The binder covers a surface of loops, short stretches of strand and helices, where exposed hydrophobic side chains lie among acidic and basic ones. This surface belongs to a YopX protein domain-containing protein from the Parcubacteria group, possibly a single domain of it. The binder is an antibody Fv, with its heavy chain (HC) and light chain (LC) each numbered sequentially. All structures and binding effects here are model predictions, not experimental findings.

Target: MKTIRTKSTKKGRDVSIVGEPINFRGIIYAPVNEQGVIFLFSKVHDDLGIKIEGIQQAYPDARGRRFNGRGWVEERIEFEYKASDFQTHGHDIEKCDIIVCWINDWQDCPIEVIELKNIIKEISK

Starting binder: VH: EVQLVESGGGLVQPGGSLRLSCAASGFTFDIRYMTWVRQAPGKGLEWVSVINPGGNTYYADSVKGRFTISRHNSKNTLFLQMNSLRAEDTAVYYCARLHFKGYFDVWGQGTTVTVSS VL: DIQMTQSPSSLSASVGDRVTITCRASQSIDDYLNWYQQKPGKAPKLLIFAASSLDTGAPSRFSGSGSGTDFTLTISSLQPEDFATYYCQQNSRNTPITFGQGTKLEIK

At the start, target Phe67 meets HC Tyr33, HC Leu98 and LC Asn91, and the target loop from Asn68 to Arg70 lies against CDR-H2. CDR-H1 reaches target Glu122, CDR-H3 covers target Asp46 to Leu48, and CDR-L1 rests on target Trp72. Each variant is built on and compared with the baseline, the best design so far.

The binder with LC Tyr32 to Thr, in CDR-L1, is predicted to underperform the baseline. Tyrosine hydrogen bonds to target Lys51 and packs against target Trp72, whereas threonine only grazes Trp72. The short side chain probably cannot replace a ring against the indole, and the mutation is dropped.

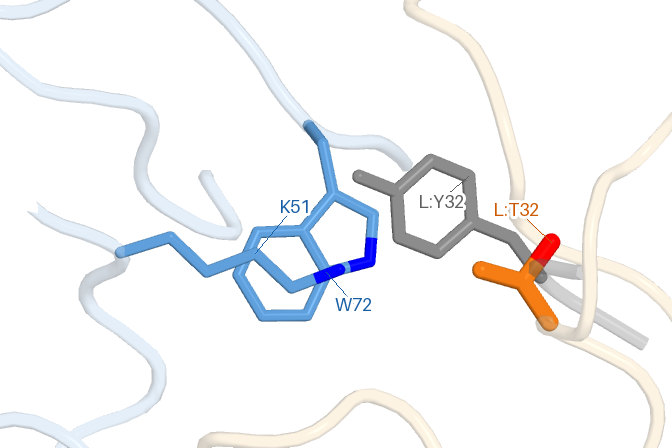
LC Tyr32 to Thr, with the old side chain in gray, the new one in orange, and target Lys51 and Trp72 in blue. The close-ups each come from a single predicted structure, whose polar contacts are dashed; a bond that most other predictions lack is treated as absent in the text.

According to the prediction, HC Arg97 to Gly with LC Ser92 to Asn makes the binder worse at holding the target. These CDR-H3 and CDR-L3 positions lose faint contacts, the first with target Glu122 and the second with target Gly71 and Trp72. The pose shifts, HC Arg32 loses its salt bridge to Glu122, and HC Lys64 nears the like charge of target Arg70. Either original residue may help shape its loop, and both stay.

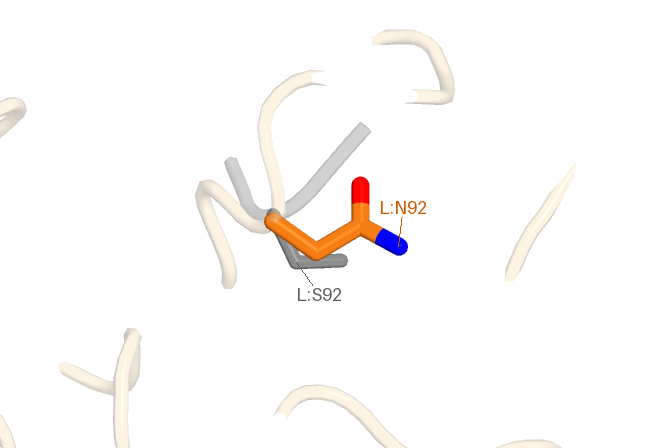
LC Ser92 to Asn, with the old binder laid onto the new pose and no target residue near enough to draw.

Binding-wise, the variant with HC Tyr58 to Arg and LC Ser92 to Lys is predicted to be severely impaired. In the baseline, the CDR-H2 tyrosine hydrogen bonds to target Asn68 and lies against target Arg70. The variant cannot be placed reliably and is discarded. Added positive charge near Arg70 is a plausible cause, though neither mutation is isolated.

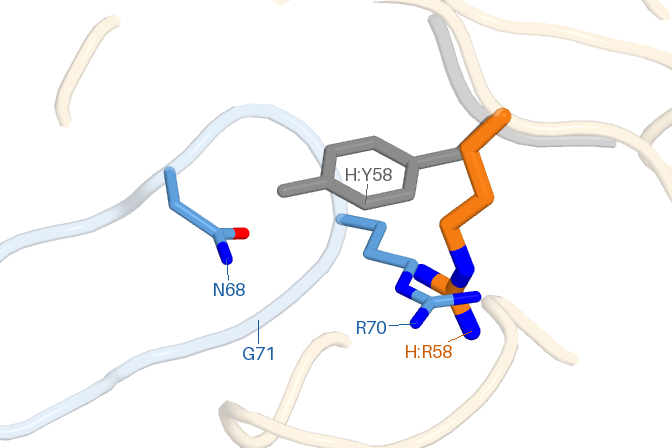
HC Tyr58 to Arg, laid onto the earlier design's pose beside target Asn68, Arg70 and Gly71.

Swap in HC Asn52 to Tyr and HC Gly102 to Phe, and the Fv ends up a far weaker predicted binder. Asn52 in CDR-H2 hydrogen bonds to the backbone of target Asn68, and Gly102 in CDR-H3 brushes target Phe67. No dependable complex emerges with the aromatic replacements, perhaps for lack of room, so neither is kept.

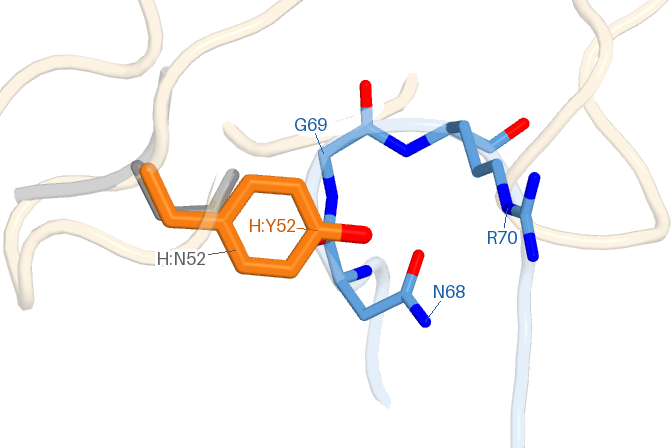
HC Asn52 to Tyr, laid onto the earlier design's pose beside target Asn68, Gly69 and Arg70.

The model suggests that HC Lys101 to Asn with LC Thr95 to Tyr, versus the baseline, greatly loosens binding. The CDR-H3 lysine forms a salt bridge with target Asp46, and the CDR-L3 threonine just reaches target Arg70. Lost charge or added bulk could be responsible, but the variant's placement is too uncertain to tell. The baseline stands.

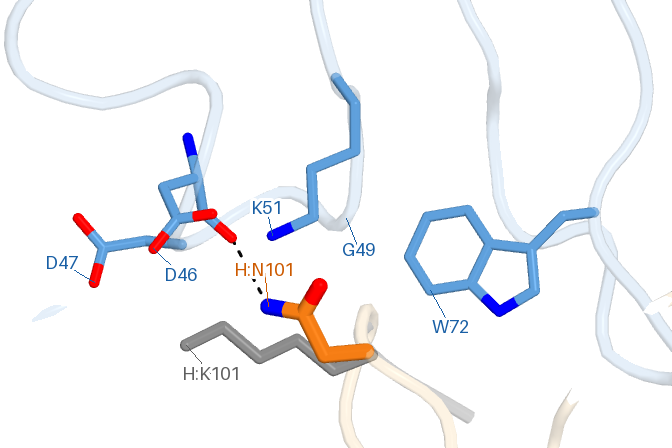
HC Lys101 to Asn, near target Asp46, Asp47, Gly49, Lys51 and Trp72.

The binder with HC Tyr58 to Asp and LC Tyr32 to His is predicted to outbind the baseline. Asp58 gives up the tyrosine's contacts with target Asn68 and forms a salt bridge with target Arg70. His32 loses the bond to target Lys51 but keeps a ring against target Trp72 and hydrogen bonds to it. LC Ser92 also gains a backbone-to-backbone hydrogen bond with Trp72, while HC Tyr33 trades target Phe67 for a bond to target Glu112. Charge pairing and the compact polar ring may each contribute, and both mutations carry forward.

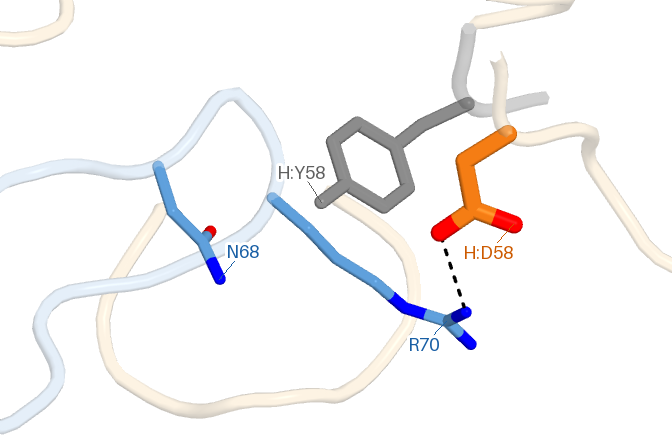
HC Tyr58 to Asp, beside target Asn68 and Arg70.

According to the prediction, HC Gly26 to Lys with HC Leu98 to Lys makes the binder much worse at holding the target. Gly26 in CDR-H1 skims target Lys125, and Leu98 in CDR-H3 packs against target Phe67. The variant has no trustworthy pose and is dropped. One lysine would face a like charge and the other a hydrophobic ring, and either could be costly.

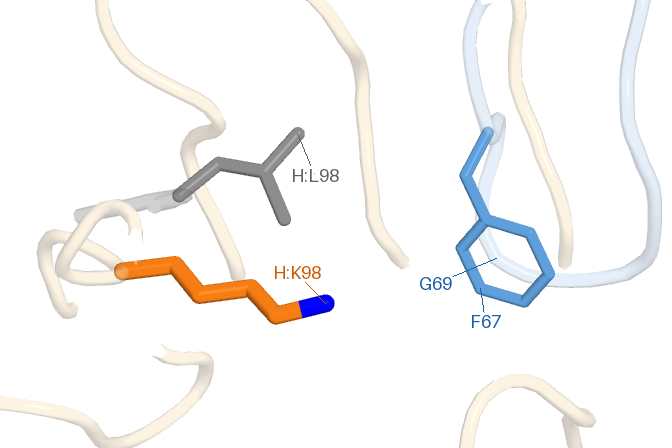
HC Leu98 to Lys, beside target Phe67 and Gly69.

In predicted binding, the variant with HC Val50 to Ser and HC Phe100 to Ile is heavily impaired. Val50 in CDR-H2 rests on target Gly69, and Phe100 in CDR-H3 on target Leu48. The model cannot settle on a complex, but both mutations reduce nonpolar surface, which suggests lost packing. Neither is retained.

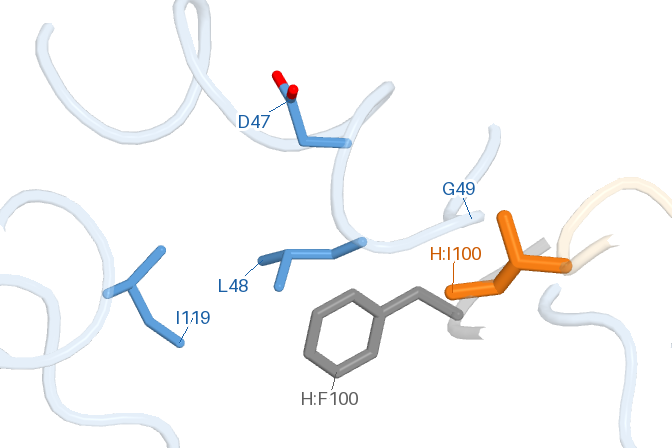
HC Phe100 to Ile, near target Asp47, Leu48, Gly49 and Ile119.

Change HC Gly54 to Ala, and the Fv ends up a stronger binder in the model. This CDR-H2 glycine has no lasting target contact, whereas alanine packs against target Ile111. Elsewhere, LC Ile97 gains contact with target Phe67. The added methyl group probably covers a little hydrophobic surface without crowding it, and Ala54 joins the baseline.

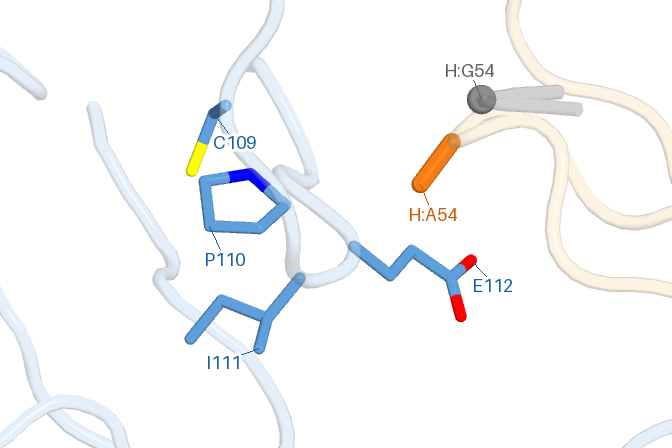
HC Gly54 to Ala, beside target Cys109, Pro110, Ile111 and Glu112.

The modeled complex suggests that HC Asp30 to Thr with HC Arg32 to Tyr, both in CDR-H1, tightens binding relative to the baseline. Position 30 makes no steady contact before or after. Position 32 exchanges a salt bridge with target Glu122 for a hydrogen bond and packing against the same residue. The ring may fit this helix better, or removing the aspartate may help near an acidic surface. Both mutations are kept.

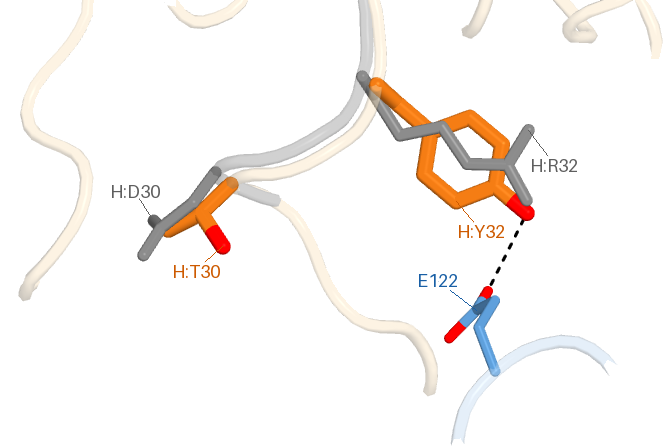
HC Arg32 to Tyr and HC Asp30 to Thr, with target Glu122.

The binder with LC Ser92 to Val underperforms the baseline in the prediction. The backbone hydrogen bond to target Trp72 survives, and HC Leu98 gains packing against target Gly69, so the contacts do not explain the loss. A branched side chain may suit this loop poorly. Serine stays.

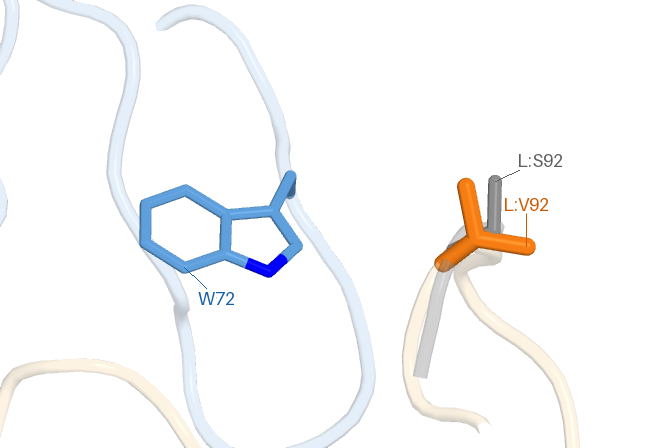
LC Ser92 to Val, beside target Trp72.

According to the prediction, HC Gly26 to Ala with HC Lys101 to Arg leaves the binder worse at holding the target. Position 26 loses its glancing contact with target Lys125. Lys101 lies against target Gly49 in this baseline, while arginine forms a salt bridge with target Asp46 and hydrogen bonds to its backbone. These favorable-looking contacts do not account for the outcome, and the pair is dropped.

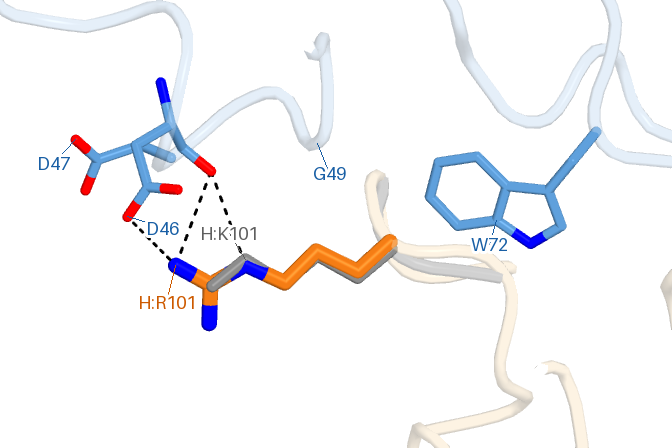
HC Lys101 to Arg, near target Asp46, Asp47, Gly49 and Trp72.

Binding-wise, the HC Ile31 to Thr variant is predicted to be about unchanged. The CDR-H1 isoleucine packs against target Asn118 and Glu122, and threonine against target Asn118 and Ile119, while HC Thr28 picks up packing on Glu122. Contact seems simply to be redistributed along the helix. The baseline keeps isoleucine.

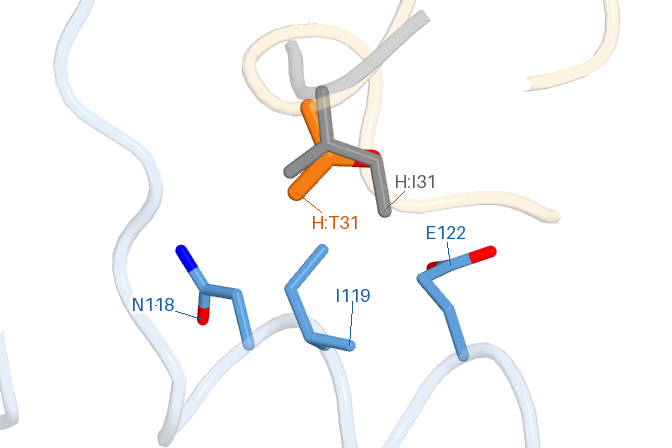
HC Ile31 to Thr, beside target Asn118, Ile119 and Glu122.

Swap in HC Tyr33 to Arg and HC Pro53 to Thr, and the Fv ends up a stronger predicted binder. In CDR-H1, Tyr33 hydrogen bonds to target Arg66 and Glu112. Arginine instead forms a salt bridge with Glu112, packs against target Phe67 and bonds to its backbone. In CDR-H2, Pro53 hardly reaches Glu112, whereas threonine hydrogen bonds to it through backbone and side chain. HC Asn52 and Ala54 also close onto Glu112. Engaging this carboxylate apparently outweighs placing Arg33 near the positive Arg66, and both mutations carry forward.

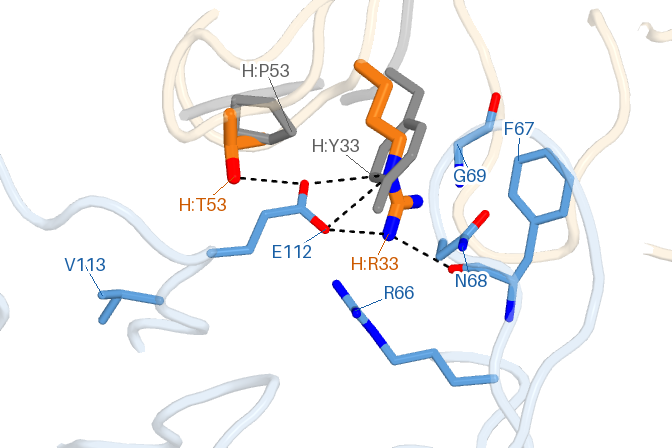
HC Tyr33 to Arg and HC Pro53 to Thr, with target Arg66, Phe67, Asn68, Gly69, Glu112 and Val113.

The modeled complex suggests that HC Thr30 to Tyr with LC Ser92 to Leu, versus the baseline, loosens binding. Tyr30 gains a hydrogen bond to target Asn118, but Leu92 loses the backbone bond to target Trp72. HC Thr28 also loses its backbone bond to target Glu122, and HC Arg33 lifts off target Asn68 and Gly69. The new bond probably cannot repay these losses, and neither mutation is kept.

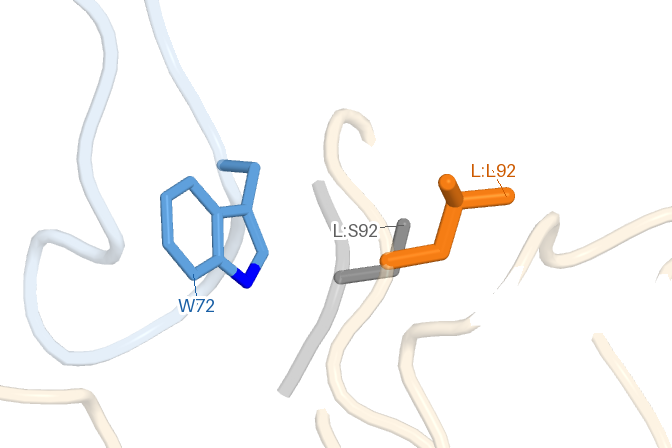
LC Ser92 to Leu, beside target Trp72.

The binder with HC Asp58 to Glu and HC Leu98 to Ser is predicted to fall far short of the baseline. Glutamate keeps the salt bridge to target Arg70 but no longer packs against it. Serine only grazes target Phe67, where leucine covers both Phe67 and Gly69. The backbone bonds from HC Thr53 to target Glu112 and from LC Ser92 to target Trp72 also disappear. A gap in the hydrophobic center is a likely contributor, though the longer acid may matter too. Both are discarded.

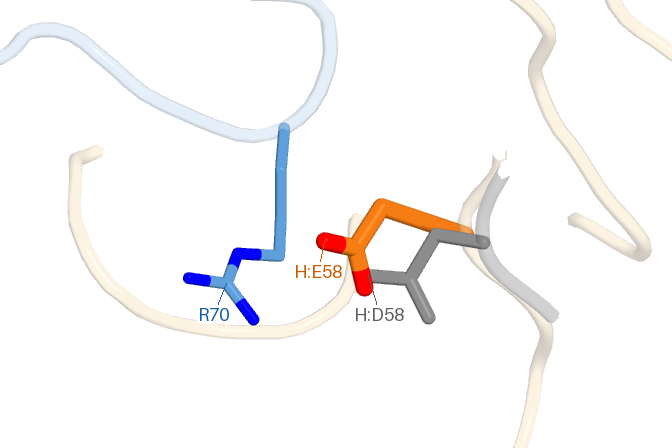
HC Asp58 to Glu, beside target Arg70.

According to the prediction, HC Val50 to Ile with LC Asp31 to Tyr makes the binder far worse at holding the target. Position 50 touches the target loop around Gly69 only lightly with either residue, and the CDR-L1 position has no steady contact in either form. However, HC Arg33 loses its salt bridge to target Glu112 and its packing on target Asn68 and Gly69, while HC Lys64 approaches target Arg70. The damage appears indirect, and the baseline stands.

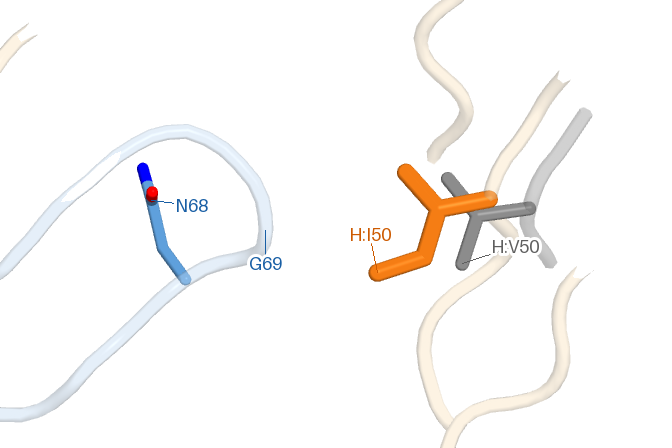
HC Val50 to Ile, beside target Asn68 and Gly69.

The best design overall carries HC Asp30 to Thr, Arg32 to Tyr, Tyr33 to Arg, Pro53 to Thr, Gly54 to Ala and Tyr58 to Asp, together with LC Tyr32 to His. It is predicted to bind far better than the starting design, and its interface is modeled with confidence.

Final binder: VH: EVQLVESGGGLVQPGGSLRLSCAASGFTFTIYRMTWVRQAPGKGLEWVSVINTAGNTDYADSVKGRFTISRHNSKNTLFLQMNSLRAEDTAVYYCARLHFKGYFDVWGQGTTVTVSS VL: DIQMTQSPSSLSASVGDRVTITCRASQSIDDHLNWYQQKPGKAPKLLIFAASSLDTGAPSRFSGSGSGTDFTLTISSLQPEDFATYYCQQNSRNTPITFGQGTKLEIK

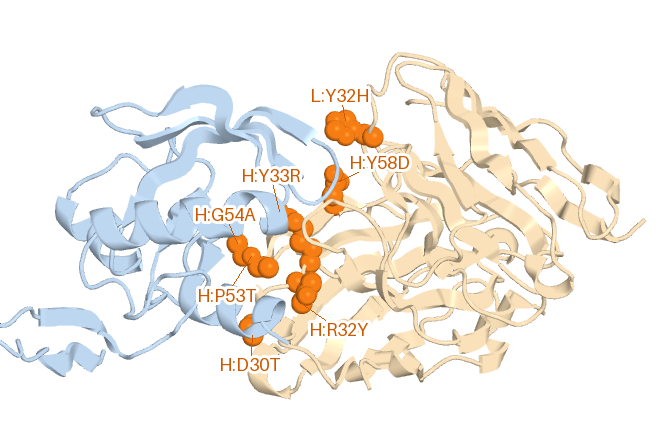
The whole final complex, with the target in pale blue, the binder in pale orange and the side chains that differ from the start as orange spheres.

The predictions favor a hydrophobic center flanked by matched charges. HC Leu98 covers target Phe67 and Gly69, and the aromatic HC Phe100 covers target Leu48 and Ile119. A short acid at HC 58 pairs with target Arg70, while arginine at HC 33 and a hydrogen bond donor at HC 53 engage target Glu112. Rings that can also hydrogen bond suit HC 32, against target Glu122, and LC 32, against target Trp72. Small residues complete the fit, with alanine at HC 54 on target Ile111 and serine at LC 92 pairing with the Trp72 backbone. Among the gains, only Ala54 is isolated, so the others are supported as pairs.

The predictions disfavor threonine at LC 32 and larger replacements for LC Ser92. With less certainty about the individual mutations, they also argue against polar residues at HC 98, positive charge facing target Arg70, aromatic bulk at HC 52 and 102, and replacing HC Val50 or Lys101. A new hydrogen bond or salt bridge does not by itself ensure better predicted binding, so it has to be weighed against what the rest of the interface gives up.